# Fitting a minibinder to a Clp ATPase C-terminal domain

A methionine, greasy and flexible among lysines and arginines, marks the helical site on this target, a Clp ATPase C-terminal domain-containing protein from Pentapetalae. An 89-residue minibinder was set against it. Every structure and outcome below reflects a model's prediction of the interface, not an experiment.

Target sequence: MNRIDEYIVFQPLDLKAISKIVEFQMGRVKKMLEQKKMNLEYTKEALDLLAQLGFDPNNGARPVKRVIQEIVKKEISLKLLKGEFAEEDTILLDVDQTNNKLVIKKLEIDNAQVEEMVA

Starting binder: SNNSSREANQIVDRLILVAIIIADILDFLKEYEESGGDSEELREYKKDLIEDLREIKVELSKIKRRYPGDPEVQAAADEALKVVDKGLQ

In silico complex, binder last:
């Protein structure tokens, strides 16, 4: 049995387990928005940051659901009420890599006038 | 399918969606409290949630003032306000 290898594997496995919970919870948010014809997309970096925020070393693994509700659901609700999103808009959860912060923004795509996105 | 009919439907759908999202947040808080979640983190979350709900209430009031003659917007906004007020109790 590898003492050091188990320590290293334990650390990545903890983040992987939390990441699966994040994917599941974000999938629920996505389905909720889709019922009202709004699209939600999220980058891998955003999911990874959510997983990191849901794993707070000072308090162990904070509930991932709480982090998503405070950072994602609340901000989406406010932006919806302020008119920042409309039907068939794509809401994008991304990371501002300069500040290492989650950001929620409108993906500027019009179905009738879409310029091809670079692959 | 044109701008004015689509706009009215979009506002009602936004209001319904916000009500659903806030209700889900309140259900989580209730479950966390019932499971014995009694920590400083829970207190801090409640404090932040109350501040957010007050801001949401202001935005709901603005929508009601913007569409005073639209009974579907008024009803959906009032339903969302009911959910928000439940969270502020």
């Amino acid at each position: 049995m590898n003492r050091i290898d188990e320590y290293i594997v334990f650390q990545p496995l903890d983040l992987k387990a939390i990441s699966k919970i994040v994917e599941f919870q974000m999938g629920r948010v996505k389905k909720m928005l889709e019922q009202k014809k709004m699209n939600l997309e999220y980058t891998k970096e955003a999911l990874d940051l959510l997983a990191q925020l849901g794993f707070d070393p000072n308090n162990g693994a904070r509930p991932v659901k709480r982090v998503i509700q405070e950072i994602v659901k609340k901000e989406i609700s406010l932006k919806l009420l302020k008119g920042e999103f409309a039907e068939e808009d794509t809401i994008l959860l991304d990371v501002d890599q300069t500040n290492n912060k989650l950001v929620i923004k409108k993906l500027e795509i019009d179905n009738a006038q879409v310029e091809e996105m670079v692959a | 399918s044109n701008n004015s009919s689509r706009e009215a439907n979009q506002i009602v759908d936004r209001l319904i969606l916000v009500a659903i999202i806030i209700a889900d947040i309140l259900d989580f808080l209730k479950e966390y409290e019932e499971s014995g979640g009694d920590s400083e983190e829970l207190r801090e979350y409640k404090k932040d949630l109350i501040e957010d709900l007050r801001e949401i209430k202001v935005e709901l009031s603005k929508i009601k003032r913007r569409y005073p003659g639209d009974p579907e917007v008024q009803a959906a906004a009032d339903e969302a306000l009911k959910v928000v007020d439940k969270g502020l109790q």

The binder met the target with its first two helices. Each mutant was made from, and compared with, the best design up to that point, called the working design.

## Mutant 1: I21L + I56T

I21L + I56T was strongly disfavored by the calculation. Binder Ile21, in helix 1, had rested against target Met32 and Lys73, and Ile56, in helix 2, against target Leu78. The mutant had no reliable placement and was dropped. Smaller, polar threonine may have covered Leu78 poorly.

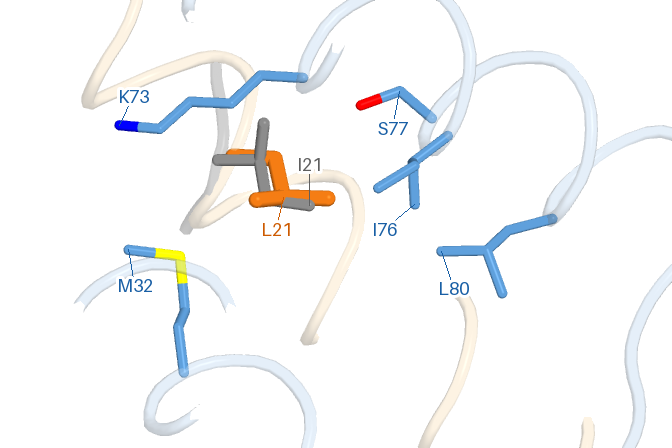
I21L near target Met32, Lys73 and Leu80, with the old side chain gray, the new one orange and target residues blue. Here and below, any dashes link polar atoms that lie close in one sampled model; only those that persist from model to model count as bonds in the text.

## Mutant 2: R14N + I21L

R14N + I21L was predicted to strengthen binding greatly and became the working design. In helix 1, Asn14 kept arginine's contact with target Leu80, but hydrogen-bonded to that residue's backbone instead of Phe85's. A short neutral amide may suit this lysine-rich surface better than another positive charge. Binder Leu21 retained isoleucine's partners, and its presence here cast suspicion on I56T in mutant 1.

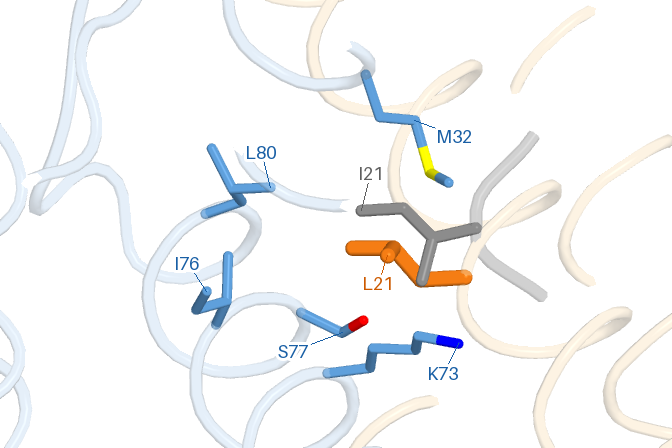
I21L beside target Met32, Lys73, Ile76, Ser77 and Leu80.

## Mutant 3: I22L + D24N

I22L + D24N was computed to be very unfavorable and was discarded. In helix 1, Asp24 had formed a salt bridge with target Lys73, whereas neutral Asn24 only grazed it and Gln69. Position 22 lost a faint contact with target Ser77. The missing bridge probably outweighed any relief from aspartate's repulsion with target Glu70.

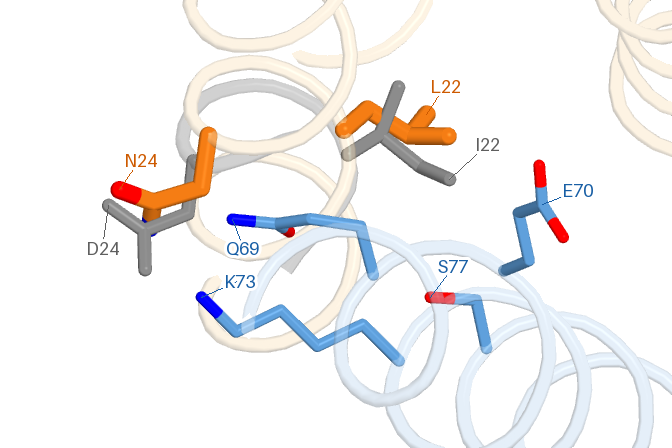
D24N and I22L with target Gln69, Glu70, Lys73 and Ser77.

## Mutant 4: L17Y + F28R

L17Y + F28R was predicted to be very harmful and was not kept. Binder Leu17 had nestled among target Met32, Lys36 and Leu80, while Phe28, farther along helix 1, lay against target Arg66, Val67 and Glu70. No dependable arrangement remained. Tyrosine may have been too bulky, and arginine may have been repelled by Arg66.

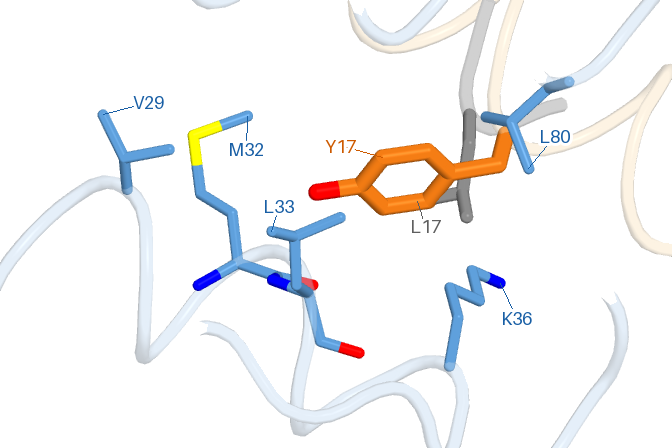
L17Y among target Met32, Leu33, Lys36 and Leu80.

## Mutant 5: L17Q + L49I

L17Q + L49I was predicted to weaken binding sharply, so the working design stood. The model could not place this mutant with confidence. Binder Leu49, in helix 2, had only brushed target Lys74, making the polar amide in Leu17's greasy seat the likelier cause.

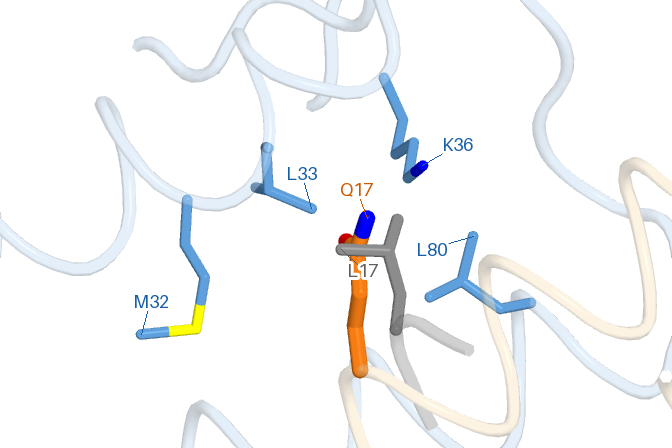
L17Q, overlaid on the earlier pose, near target Met32, Leu33, Lys36 and Leu80.

## Mutant 6: L21F + E59D

L21F + E59D was heavily disfavored by the calculation and was set aside. Binder Leu21 had touched target Met32 and Lys73, and Glu59, in helix 2, had lain along target Leu81 and Lys82. With no trustworthy complex to inspect, either a crowding ring or a shortened acid could have been responsible.

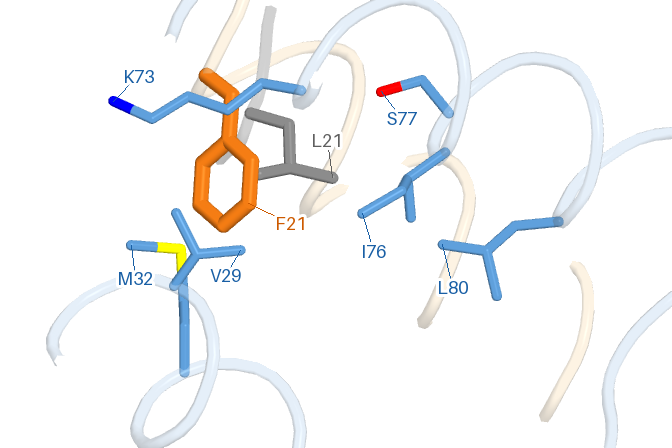
L21F, overlaid on the earlier pose, near target Met32, Lys73 and Ile76.

## Mutant 7: D13Y + I56L

D13Y + I56L was computed to be highly unfavorable and was rejected. In helix 1, Tyr13 touched target Lys36 and Glu87 and hydrogen-bonded to the Lys36 backbone, but lacked aspartate's salt bridge to that lysine. Binder Leu56 kept target Leu78 while trading Leu81 for Ser77, and the whole binder shifted. The new contacts apparently could not replace the old charge pairing and fit.

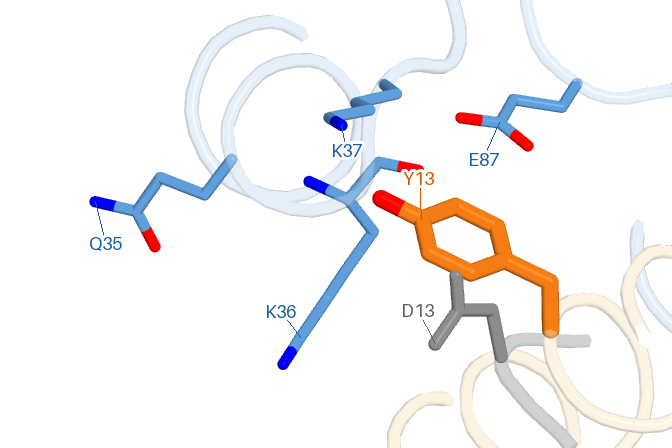
D13Y near target Gln35, Lys36, Lys37 and Glu87.

## Mutant 8: I22Q + I25W

I22Q + I25W was predicted to weaken binding severely and went no further. In helix 1, Ile22 had been peripheral, but Ile25 had fitted against target Glu70, Lys73 and Lys74. The mutant found no convincing position, perhaps because tryptophan was too large for that space.

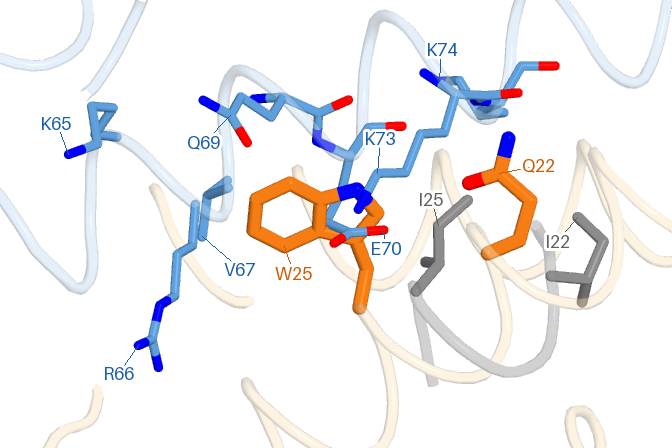
I25W and I22Q, overlaid on the earlier pose, with target Gln69, Glu70, Lys73 and Lys74.

## Mutant 9: L17N + I56V

L17N + I56V was predicted to be very harmful and was abandoned. Asparagine brought polarity to the binder site facing target Met32 and Leu80, while valine shortened the side chain covering target Leu78 and Leu81. Thinning both hydrophobic contacts plausibly explained why no reliable complex emerged.

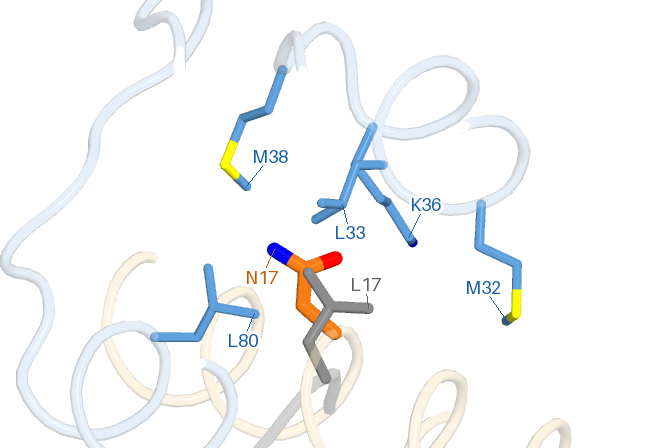
L17N among target Met32, Leu33, Lys36, Met38 and Leu80.

## Mutant 10: L17I + L21Q

L17I + L21Q was strongly disfavored by the calculation and was not adopted. Both binder leucines had touched target Met32, and without them the placement became uncertain. Isoleucine preserved hydrophobicity but branched nearer the backbone, and glutamine added polarity, so shape or chemistry could have mattered.

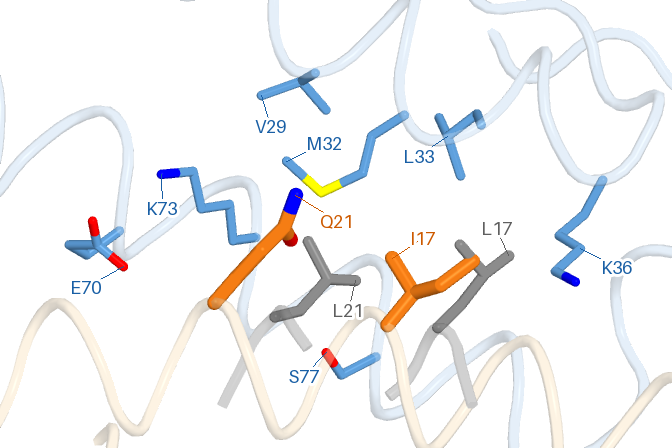
L21Q and L17I, overlaid on the earlier pose, near target Met32, Leu33, Lys36 and Lys73.

## Mutant 11: L15A + L17Q

L15A + L17Q was computed to be very unfavorable, leaving the working design unchanged. Binder Leu15, in helix 1, had scarcely reached target Leu81. As in mutant 5, no dependable complex formed, and the shared swap pointed toward the loss of binder Leu17.

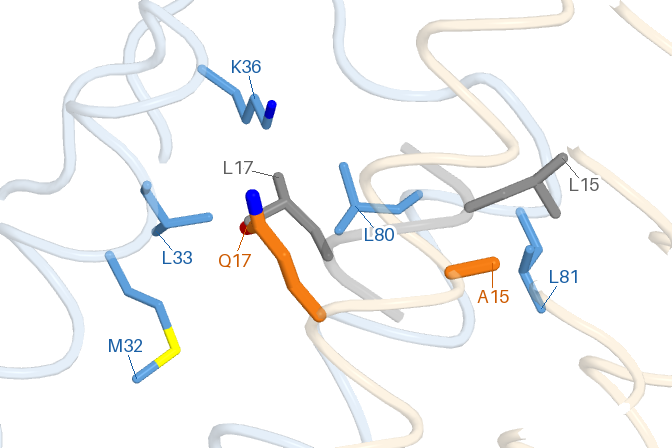
L17Q and L15A, overlaid on the earlier pose, near target Met32, Lys36, Leu80 and Leu81.

## Mutant 12: D13E + L49K

D13E + L49K was predicted to weaken binding and was dropped. Binder Glu13 kept the negative charge but lost the salt bridge, merely skimming target Lys36, which suggested that side-chain length mattered too. Binder Lys49 grazed target Gln69 and Glu70 instead of Lys74, and binder Ile20 left target Met32.

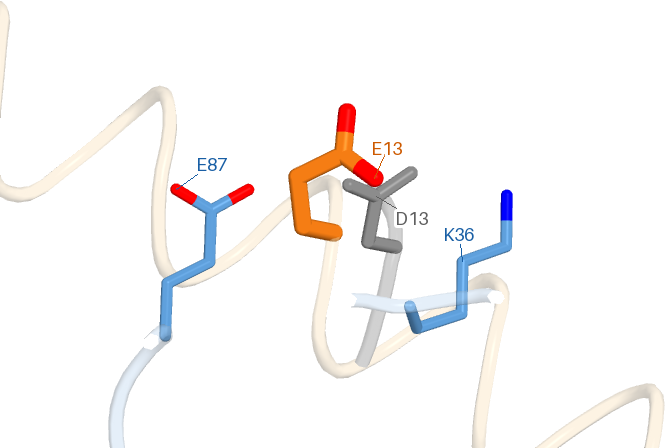
D13E with target Lys36 and Glu87.

## Mutant 13: D48N + E55R

D48N + E55R was favored by the calculation and became the working design. In helix 2, Asn48 lightly touched target Glu70, where aspartate had made no lasting contact. Arg55 stayed on target Leu78, but gave up the salt bridge to Lys82 and approached the like-charged Lys74. These local changes explained the gain poorly. Removing an acid near Glu70 may have helped, as may new contacts from binder Phe28 and Ser35 to target Arg62.

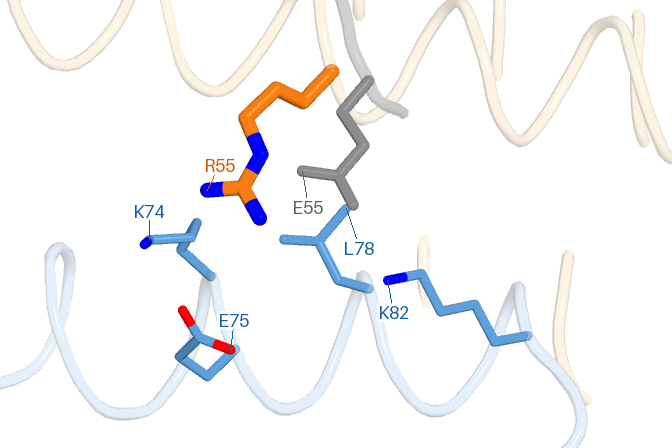
E55R near target Lys74, Glu75, Leu78 and Lys82.

## Mutant 14: L15V + E41D

L15V + E41D was predicted to be very harmful and was discarded. Binder position 15 still just brushed target Leu81, but in helix 2, Asp41 lost glutamate's salt bridge to target Arg66, probably through its shorter reach. Elsewhere, binder Leu21 gained target Met32, while binder Asp13 and Leu17 lost packing against target Lys36 and Met38, respectively.

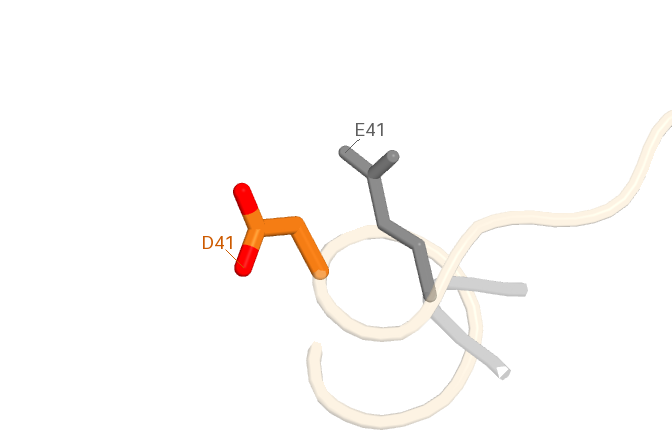
E41D, with the old binder overlaid on the new pose and no target residue near enough to draw.

## Mutant 15: I16E + F28D

I16E + F28D was predicted to strengthen binding and was carried forward as the working design. In helix 1, Glu16 kept isoleucine's packing against target Lys36 and added a salt bridge. Binder Asp28 exchanged broad aromatic packing for salt bridges to target Arg28, Lys65 and Lys73. Binder Asn48 also gained a hydrogen bond to target Glu70. Both acids complemented basic neighbors, though their contributions could not be separated.

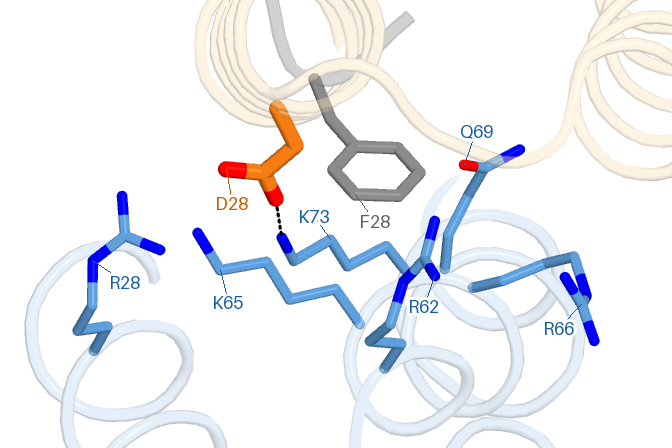
F28D among target Arg28, Lys65, Arg66 and Lys73.

## Mutant 16: I25V + R55M

I25V + R55M was predicted to be harmless but no better, so the working design stayed. Binder Val25 still met target Gln69 and Lys73. Binder Met55 kept target Leu78 without the repulsion from Lys74. The preserved packing fitted the neutral outcome, and added contacts from helix 2 brought no net gain.

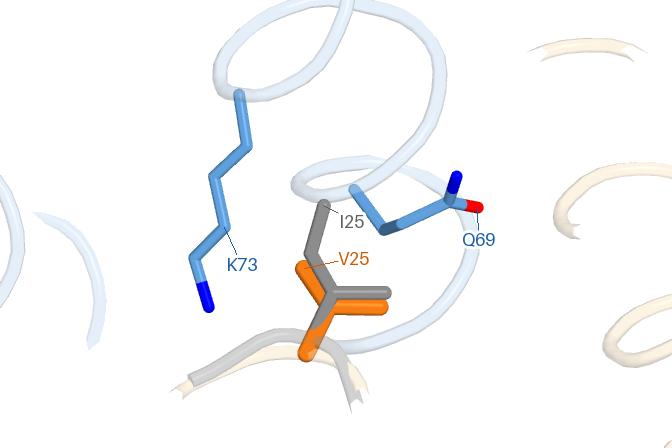
I25V against target Gln69 and Lys73.

## Mutant 17: D28K + Y45E

D28K + Y45E was computed to be unfavorable and was not kept. Binder Lys28 lost aspartate's salt bridges and faced the like-charged target Arg28. In helix 2, Glu45 bridged to target Arg62 and Arg66, but lost tyrosine's contact with Gln69 and neared acidic Glu70. Binder Asp24 also lost its bridge to target Arg28. The charge reversal probably cost more than the new bridges returned.

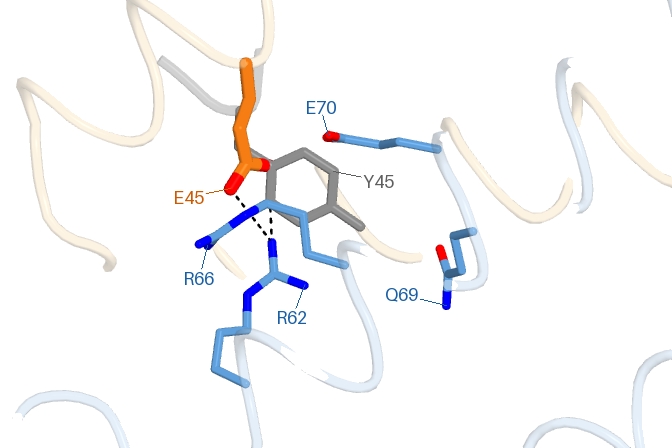
Y45E near target Arg62, Arg66, Gln69 and Glu70.

## What this target wants from a binder

The best design was mutant 15, carrying R14N + I16E + I21L + F28D + D48N + E55R. It had a confidently modelled interface and was strongly favored over the start.

Final binder: SNNSSREANQIVDNLELVAILIADILDDLKEYEESGGDSEELREYKKNLIEDLRRIKVELSKIKRRYPGDPEVQAAADEALKVVDKGLQ

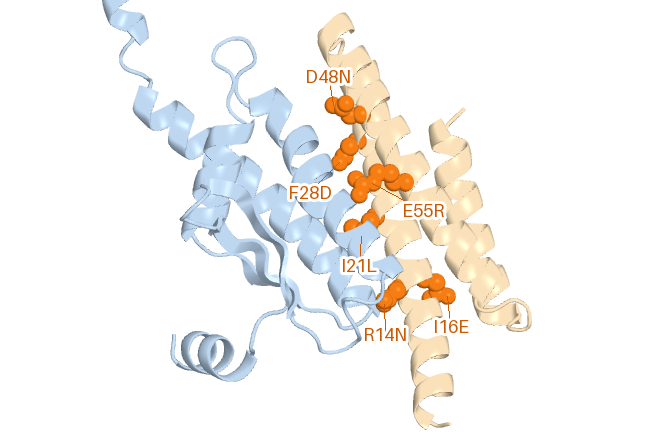
The final complex, with the target pale blue, the binder pale orange and side chains that differ from the start as orange spheres.

The predictions favored an aliphatic center: binder Leu17 against target Leu33, Met38 and Leu80, Ile20 against Met32, and Val18, Ile56, Leu60 and Ile63 around Leu81. Every mutant that replaced Leu17 or Ile56 fared far worse, though each carried a second swap. Binder position 21 accommodated isoleucine or leucine, and position 25 isoleucine or valine.

Around that center, they favored acids facing basic residues: binder Asp13 and Glu16 at target Lys36, Asp24 and Asp28 at target Arg28 and Lys73, and Glu41 at target Arg66. Neutral asparagines suited binder position 14, beside the target backbone, and position 48, beside target Glu70.

The changes to avoid, as inferred from these paired swaps, were polar or bulky residues in the center, a positive charge at binder position 28, and altered reach in the acids at binder positions 13 and 41.